Editing a nanobody against endodeoxyribonuclease RusA

Our target is endodeoxyribonuclease RusA: MGFKTYKYRLPFKPDTVNSHWIITSRGKALSKEGKQFRKDVQNYIKLYKIYRFVGEIKVRIKLFFKDKRKRDVDNYLKGILDSFNGILWNDDSQIYCLQVTKELSKDNFFEIEIEGTE

Our starting binder is a nanobody, numbered sequentially along its chain: QVQLQESGGGLVQAGGSLRLSCAASGSISSDFALGWYRQAPGKQRELVAVIRRGETHYADSVKGRFTISRDNAKNTVYLQMDSLRPEDTAVYYCNAADHSEDPSQYWGQGTQVTVSS

Here is the predicted structure of the unmutated complex.
């Protein structure tokens, strides 16, 4: 059994759902901030050799914040997953396990680790 | 331990050029991603340009105008900024990030770039 694990660190402040999307007359759409976050994340990840998983995966997300403000970790999931859908995997339904943690650090950033078997 | 020091910022007229330098002290392997980010007042810090092992990527807003390069012998990363516009006004930060198992990320203190019309 071959396990493949890739870990990426993204030097961007994680987007919340409310900062990543806006409500329009036609429904939910990417905000200006959300478009920028997705572009930055997608351009940055291309610096690494990217492997796109086609099977079931486990995803671990670590959120790093400069301060101890009260934050709901689930508010930061959708923007991150949106940024990697079609890049590191084909569809979010491939994720059979998703872990999210938050930590205090000197800077705002996040890490994503993907593991799967072929 | 890595320390990053930016230089080369300043005031320039629209259409002008500046070259930013970021000198790294300490050990930086070829696996580090080096990059330039910027933050205008009231905005999120955004990616400008990044380089790792000779691969480069640019924000759409600067593509064709800015060039990132790395001098491994001098342990320095550069950002050549041409055809500057008022919207390029920001504090520019250097970043060095390693994607090893032990997270290592370093930021400079920033250098101000101001583009007048």
């Amino acid at each position: 059994m071959g396990f493949k694990t890739y870990k990426y660190r993204l030097p961007f402040k994680p987007d919340t759902v409310n900062s990543h999307w806006i409500i329009t007359s036609r429904g939910k759409a990417l905000s200006k901030e959300g478009k920028q976050f997705r572009k930055d994340v997608q351009n940055y990840i291309k610096l690494y050799k990217i492997y796109r998983f086609v099977g079931e995966i486990k995803v671990r997300i670590k959120l790093f914040f400069k301060d101890k403000r009260k934050r709901d970790v689930d508010n930061y999931l959708k923007g991150i997953l949106d940024s990697f859908n079609g890049i590191l995997w084909n569809d979010d339904s491939q994720i059979y396990c998703l872990q999210v943690t938050k930590e205090l650090s000197k800077d705002n950033f996040f890490e994503i680790e993907i593991e799967g078997t072929e | 331990q890595v320390q990053l020091q930016e230089s080369g910022g300043g005031l320039v007229q629209a259409g002008g050029s500046l070259r930013l330098s970021c000198a790294a002290s300490g050990s930086i392997s070829s696996d580090f991603a080096l990059g330039w980010y910027r933050q205008a007042p009231g905005k999120q810090r955004e990616l400008v340009a990044v380089i790792r092992r000779g691969e480069t990527h640019y924000a759409d807003s600067v593509k064709g105008r800015f060039t990132i390069s790395r001098d491994n012998a001098k342990n320095t990363v550069y950002l050549q900024m041409d055809s500057l516009r008022p919207e390029d006004t920001a504090v520019y930060y250097c970043n060095a990030a390693d994607h090893s198992e032990d997270p290592s990320q370093y930021w400079g203190q920033g250098t101000q770039v101001t583009v007048s019309s």

Every structure here is a computed model, and every binding outcome is a prediction drawn from those models, with nothing measured.

Round 1. We begin in the binder's CDR3 with p.Ser104Val, and predicted binding moves downward. Serine only grazes target Arg9, and valine does the same. Elsewhere, binder Ala33 loses its packing against target Tyr44, and binder His57 its hydrogen bond to the backbone of target Lys46, so the cost may be indirect. The starting design remains the parent, our best design so far.

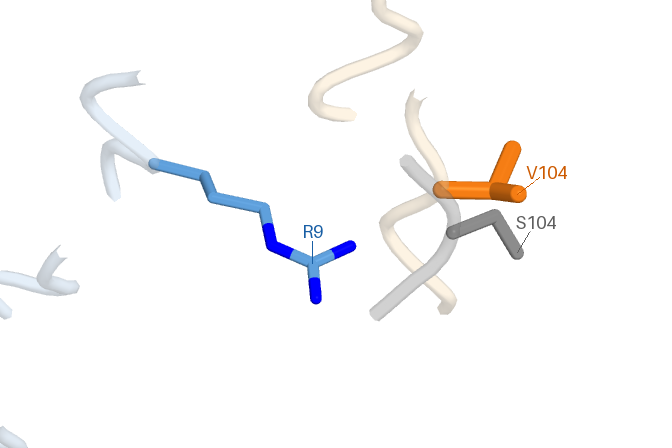
Here is p.Ser104Val beside target Arg9, with the old side chain in gray, the new one in orange and the target in blue. Throughout, dashed lines are the polar contacts of just the one model drawn; the description keeps to bonds found in a majority of the models.

Round 2. With p.Arg52Phe installed in CDR2, the nanobody is predicted to be a far inferior binder. The arginine lies against target Leu47 and Tyr48, at the end of a helix. Phenylalanine might seem a natural partner for those greasy side chains, yet the variant cannot be placed reliably on the target. Perhaps a rigid ring cannot follow arginine's flexible path. We keep the parent.

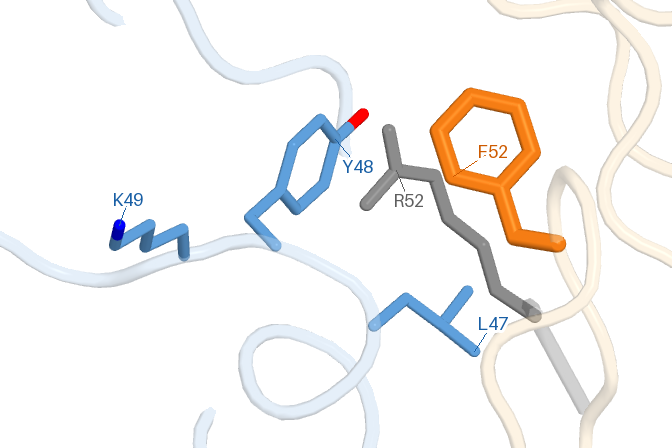
The edit p.Arg52Phe appears with target Leu47, Tyr48 and Lys49.

Round 3. For p.Arg52Thr, at the same position, the computed change in binding is a large decrease. Again no dependable complex emerges. Threonine is short and branched, and plausibly cannot cover target Leu47 and Tyr48 as arginine does. The binder retains Arg52.

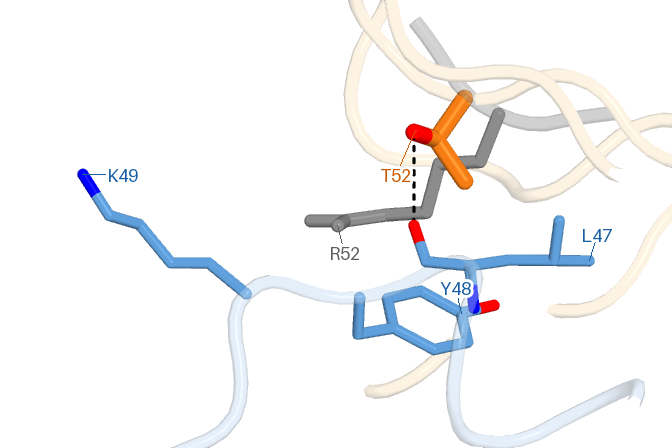
Target Leu47, Tyr48 and Lys49 are drawn around p.Arg52Thr.

Round 4. The p.Glu101Gln variant shows essentially unchanged binding in the model. This CDR3 glutamate only brushes target Lys7, and the neutral glutamine makes no lasting contact, while binder Ala33 slips off target Tyr44. The opposite charges apparently contribute little across such a marginal contact. The edit is not carried forward.

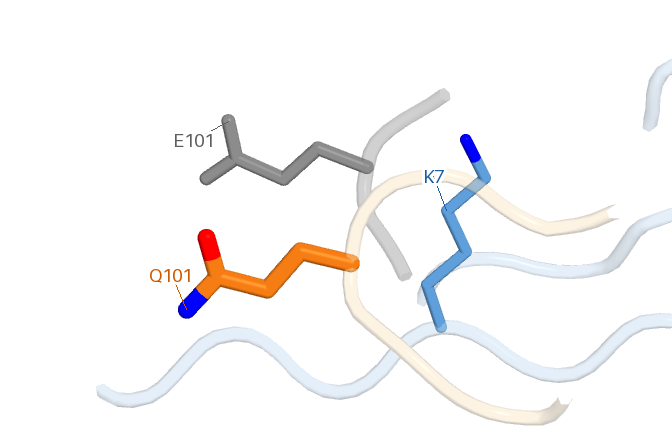
We see p.Glu101Gln near target Lys7.

Round 5. Here's what p.His99Arg does to this binder: it sharply lowers predicted affinity. The CDR3 histidine hydrogen-bonds to the backbone of target Lys7, on a strand, and rests against target Tyr48. With arginine, we have no trustworthy arrangement to inspect. A long cation may fit poorly near the target's own positive Lys7 and Arg9. The parent stands.

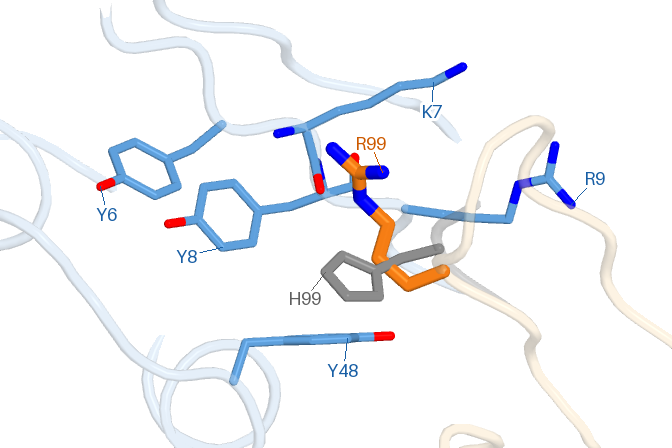
The p.His99Arg variant is laid onto the parent's pose, with target Tyr6, Lys7, Tyr8, Arg9 and Tyr48.

Round 6. With p.Val50Ile in CDR2, the direction of predicted binding is downward. Both side chains pack against target Tyr44 and Leu47, but their neighbors rearrange. Binder His57 gains a hydrogen bond to target Asn43 while losing its bond to the target Lys46 backbone and its packing with target Leu47. Binder Ala33 also leaves target Tyr44. The extra carbon may crowd an already filled patch, and we keep valine.

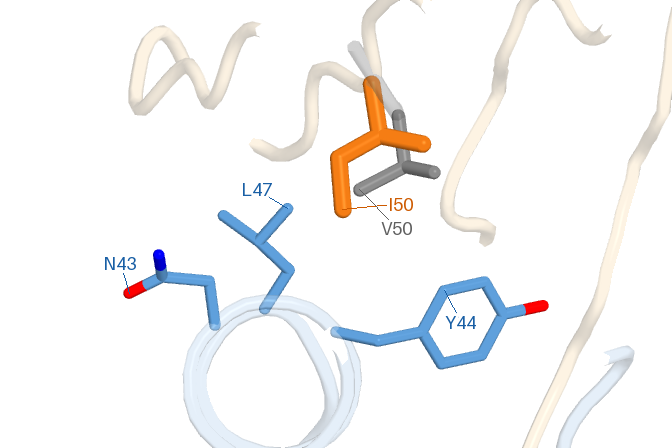
This view shows p.Val50Ile with target Asn43, Tyr44 and Leu47.

Round 7. Carrying p.Ser100Asp, the nanobody is expected to prove a much poorer binder. The CDR3 serine is only just in reach of target Lys7. Aspartate could in principle pair with that lysine, but the model settles on no convincing complex. The serine's faint contact does not explain so large a loss. The edit is dropped.

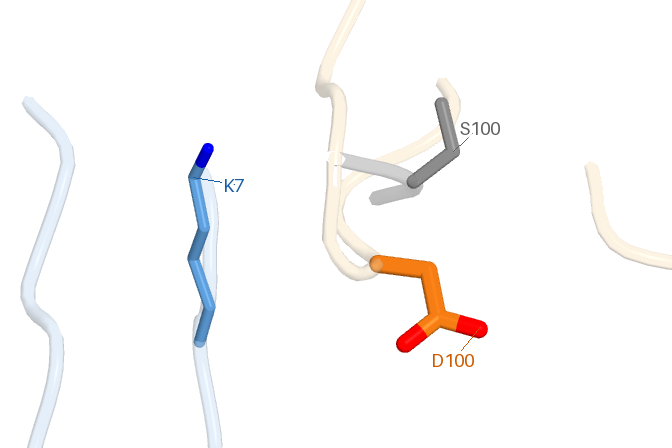
The p.Ser100Asp variant is superimposed on the parent's pose beside target Lys7.

Round 8. For p.Arg52Ile, the prediction is a steep decrease in binding. Arginine's packing against target Leu47 and Tyr48 gives way to a complex too uncertain to read. Isoleucine is strongly hydrophobic, which suggests that greasiness alone cannot replace arginine's reach and polar tip. The parent is unchanged.

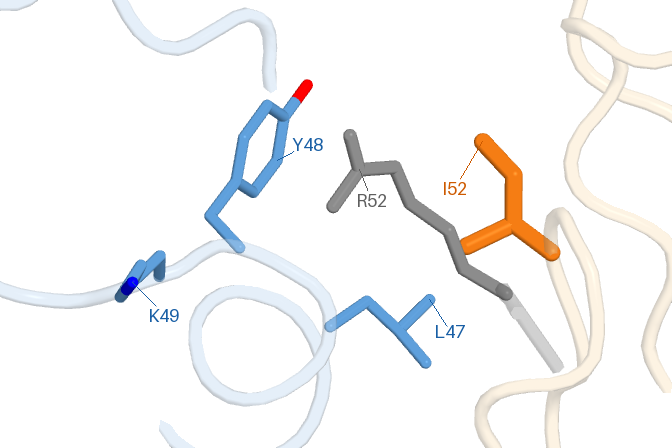
Here p.Arg52Ile is shown with target Leu47, Tyr48 and Lys49.

Round 9. The p.His57Asn variant shows improved predicted binding. In CDR2, histidine hydrogen-bonds to the backbone of target Lys46 and leans on target Lys46 and Leu47. Asparagine instead engages target Asn43, about a helical turn earlier, through packing and a hydrogen bond to its backbone. Across the interface, binder Pro103 gains a backbone hydrogen bond to target Arg9. The compact amide may let the whole binder seat more comfortably. This variant becomes the parent.

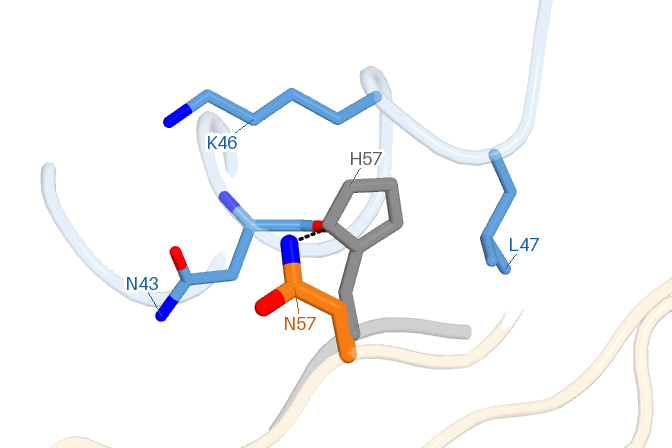
The edit p.His57Asn is drawn alongside target Asn43, Lys46 and Leu47.

Round 10. Here's the effect of p.Arg52Trp: it greatly lowers computed affinity. In this parent, the arginine both packs against target Leu47 and Tyr48 and hydrogen-bonds to the target Leu47 backbone. Tryptophan yields no reliable placement. It has a hydrogen-bond donor too, but its bulky, stiff ring probably cannot present that donor in the same way. Arginine stays.

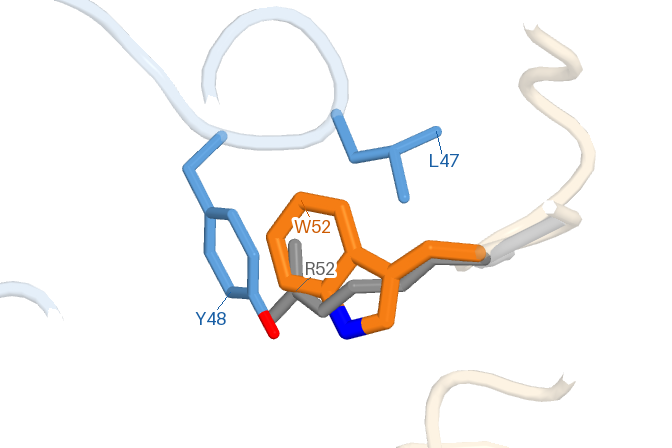
The p.Arg52Trp variant is overlaid on the parent's pose, with target Leu47 and Tyr48.

Round 11. Next is p.Ala59Ile in CDR2, and modelled binding goes down. Alanine hardly reaches target Asn43, whereas isoleucine presses against target Asn43 and Leu47, and the binder shifts. Binder Tyr37 gains a hydrogen bond to target Tyr48, and the binder's own Leu47 picks up target Leu47 and Tyr48 but leaves target Phe12. Binder Ala33 and Glu46 lose target Tyr44 and Gln36, respectively. The added bulk seems to buy new contacts at the expense of a better seating, so alanine remains.

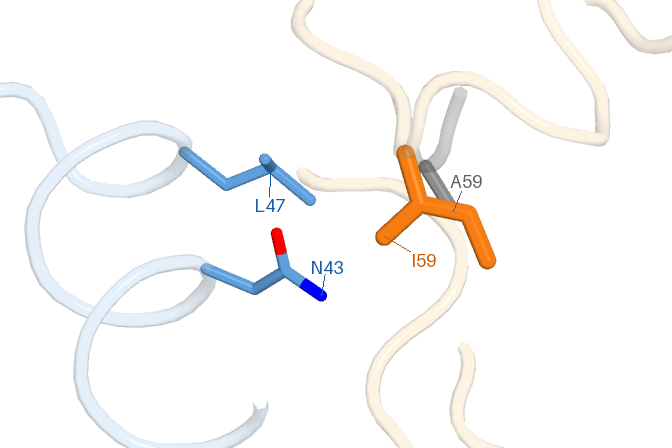
For p.Ala59Ile, the old binder is laid onto the new pose beside target Asn43 and Leu47.

Round 12. With p.His99Gln installed, the nanobody is predicted to be a superior binder. In the current parent, histidine packs against target Lys7, Tyr8, Arg9 and Tyr48 and hydrogen-bonds to the backbone along Lys7 to Arg9. Glutamine lets go of target Lys7, keeping the other packing and the bond to the target Arg9 backbone. Binder Asp98 and Ser100 now make backbone hydrogen bonds to target Arg9, although binder Pro103 loses its own and binder Trp107 leaves target Asp107. The flexible amide plausibly helps CDR3 settle along the strand. We carry it forward with Asn57 as the new parent.

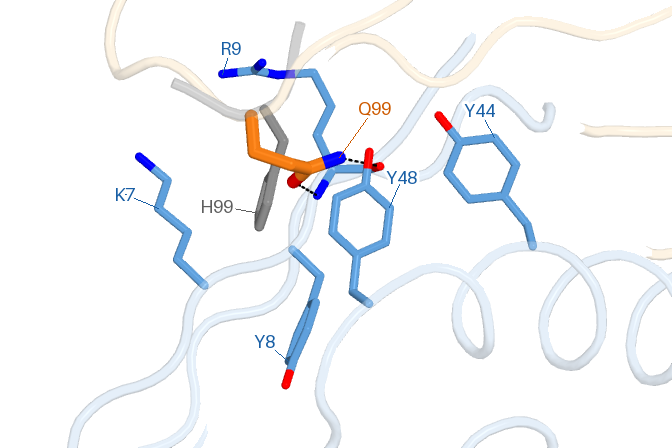
We see p.His99Gln among target Lys7, Tyr8, Arg9, Tyr44 and Tyr48.

Round 13. For p.Ala33Leu in CDR1, the expected change in binding is a decrease. Alanine touches target Tyr44, while leucine reaches target Leu47 and Tyr48 as well, and binder Tyr37 gains packing with target Pro11. But binder Val50 loses target Tyr44, binder Gln44 its hydrogen bond to the target Glu33 backbone, and binder Asp98 its backbone bond to target Arg9. Leucine may act as a wedge, loosening contacts near and far. We keep alanine.

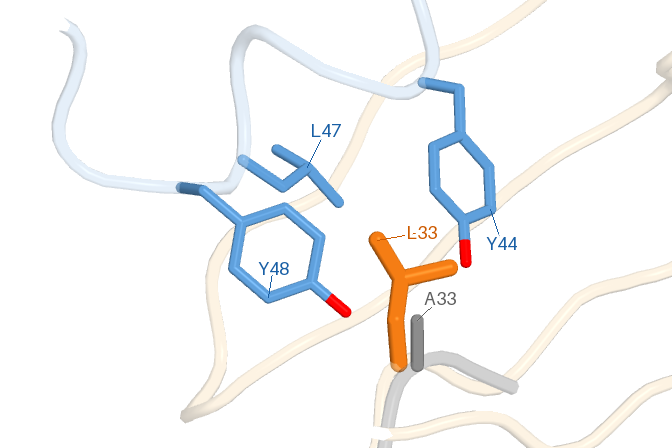
Target Tyr44, Leu47 and Tyr48 are shown with p.Ala33Leu.

Round 14. The p.Tyr58Lys variant shows about the same predicted binding as the parent. Either side chain merely skims target Asn43. This CDR2 position seems peripheral enough that exchanging an aromatic ring for a positive charge matters little. The parent keeps its tyrosine.

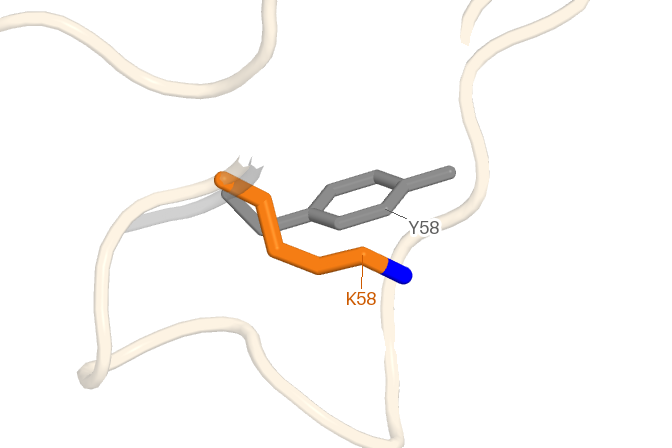
Here is p.Tyr58Lys, with no target residue close enough to draw.

Round 15. Here's what p.Asp98Trp does: it lowers predicted affinity by a wide margin. The CDR3 aspartate holds target Arg9 through a salt bridge and a backbone hydrogen bond. Tryptophan finds no stable contact, and binder Ser100 loses its backbone bond to target Arg9 too. The charge pair likely helps anchor this stretch of the loop, and aspartate stays.

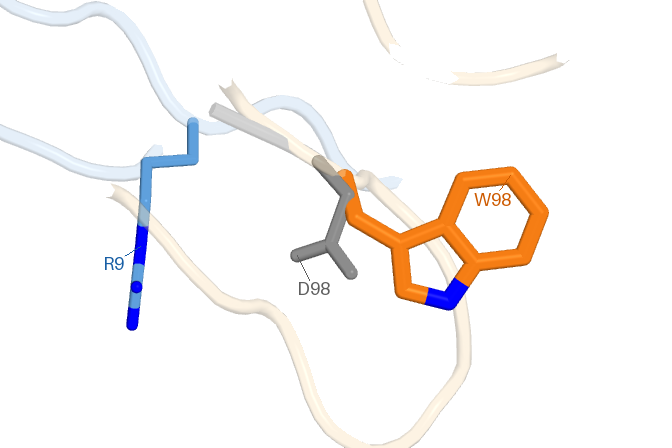
The edit p.Asp98Trp appears beside target Arg9.

Round 16. We return to p.Arg52Ile, now in the parent carrying Asn57 and Gln99, and computed binding heads steeply downward. This time we can read the contacts. Isoleucine still touches target Leu47 but loses the hydrogen bond to its backbone and the packing with target Tyr48. Binder Asn57 gains contact with target Leu47, while binder Ala33, Gln44 and Leu47 lose their respective interactions with target Tyr44, the Glu33 backbone and Phe12. This supports the idea that isoleucine lacks both the reach and the donor. The edit is set aside.

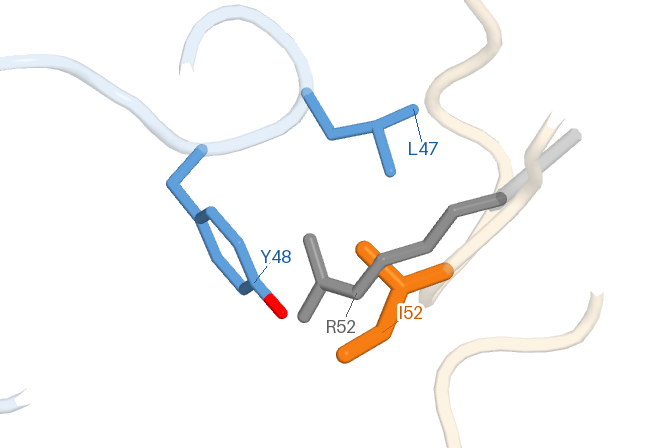
This view shows p.Arg52Ile with target Leu47 and Tyr48.

Round 17. With p.Arg52Met in place, the nanobody is expected to be an inferior binder. Methionine preserves the packing against target Leu47 and Tyr48, but not the backbone hydrogen bond. Binder Asn57 moves its packing from target Asn43 to Lys46, binder Ala97 meets target Pro11, and binder Gln99 hydrogen-bonds to target Tyr44. Meanwhile, binder Gln44 loses its bond to target Glu33, and binder Leu47 leaves target Phe12. The penalty is milder than for the other replacements here, perhaps because methionine mimics arginine's flexible stem while lacking its tip. We retain arginine.

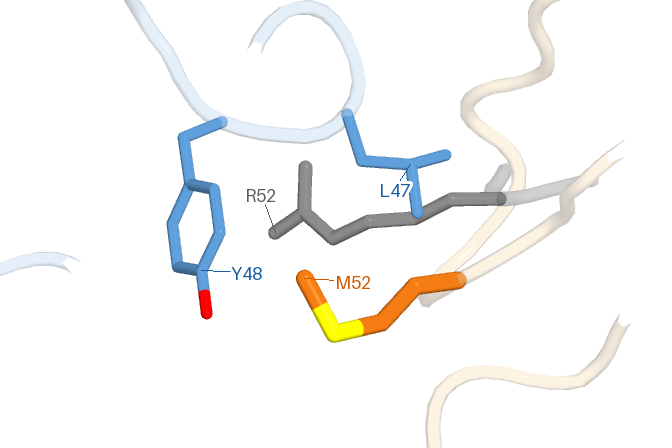
Target Leu47 and Tyr48 are drawn next to p.Arg52Met.

Round 18. For p.Gln99Tyr, the predicted change in binding is a large decrease. Tyrosine packs against target Arg9 and has a backbone hydrogen bond with it, but gives up glutamine's contacts with target Tyr8 and Tyr48. Binder Asn57 and Pro103 gain packing with target Lys46 and Phe109, respectively. However, binder Gln44 and Arg52 lose their bonds to the target backbone, and binder Leu47 comes off target Phe12. Like arginine earlier, tyrosine may be too large for this spot between strand and helix. Glutamine stays.

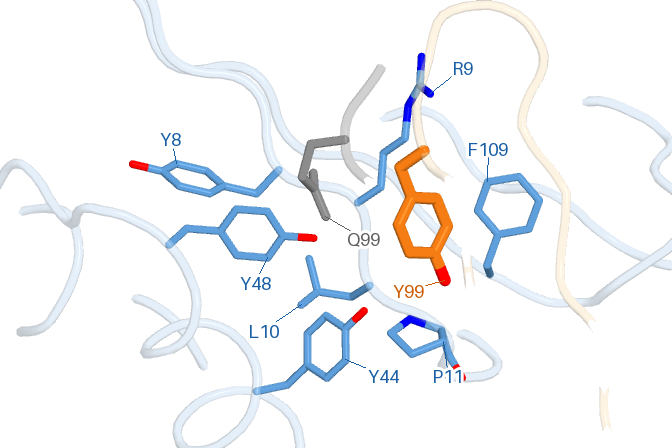
Here p.Gln99Tyr is shown with target Tyr8, Arg9, Leu10, Pro11, Tyr44, Tyr48 and Phe109.

Our best design overall is therefore p.His57Asn/p.His99Gln. It is predicted to bind far better than the starting nanobody, and its interface is modelled with confidence.

Its sequence is: QVQLQESGGGLVQAGGSLRLSCAASGSISSDFALGWYRQAPGKQRELVAVIRRGETNYADSVKGRFTISRDNAKNTVYLQMDSLRPEDTAVYYCNAADQSEDPSQYWGQGTQVTVSS

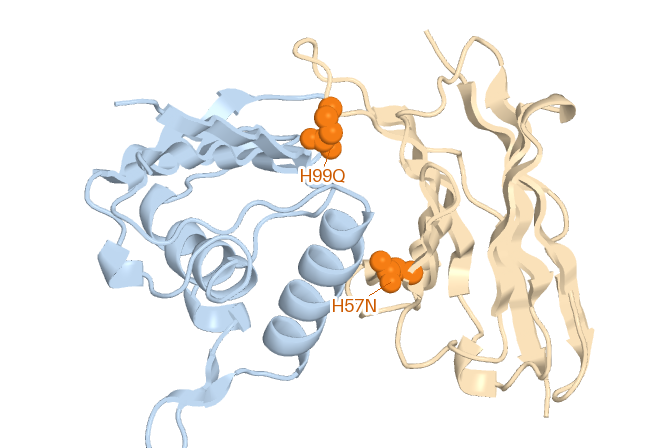
The whole final complex shows the target in pale blue and the binder in pale orange, with the side chains of p.His57Asn/p.His99Gln as orange spheres.

So what does RusA want from a binder? Along the target helix, the predictions favor a long, flexible side chain with a hydrogen-bond donor at binder position 52. Arginine covers target Leu47 and Tyr48 while bonding to the backbone, and no replacement tried matches it. At binder position 57, they favor a compact amide directed at target Asn43. Around these, small hydrophobic residues do better than larger ones at binder Ala33, Val50 and Ala59.

Along the target strand, the predictions favor a CDR3 gathered around target Arg9. That means an acid at position 98 for the salt bridge, a neutral, medium-sized glutamine at 99 that also reaches target Tyr8 and Tyr48, and serine over aspartate at 100. Binder positions 58 and 101 seem more forgiving, on the evidence of one edit each.

The framework also takes part in the modelled interface, though no round tests it. Binder Tyr37 and Leu47 cover target Phe12, and that leucine also lies against target Asp40, Asn43 and Tyr44. Binder Asp60 forms a salt bridge with target Lys39, and binder Gln44 bonds to the target Glu33 backbone.

Finally, the predictions argue against rings or short, branched side chains at binder position 52, large residues at 99, trading the acid at 98 for bulk, and valine at 104. They also discourage enlarging a small residue just to add contact, since what it gains locally can be outweighed by losses across the rest of the interface.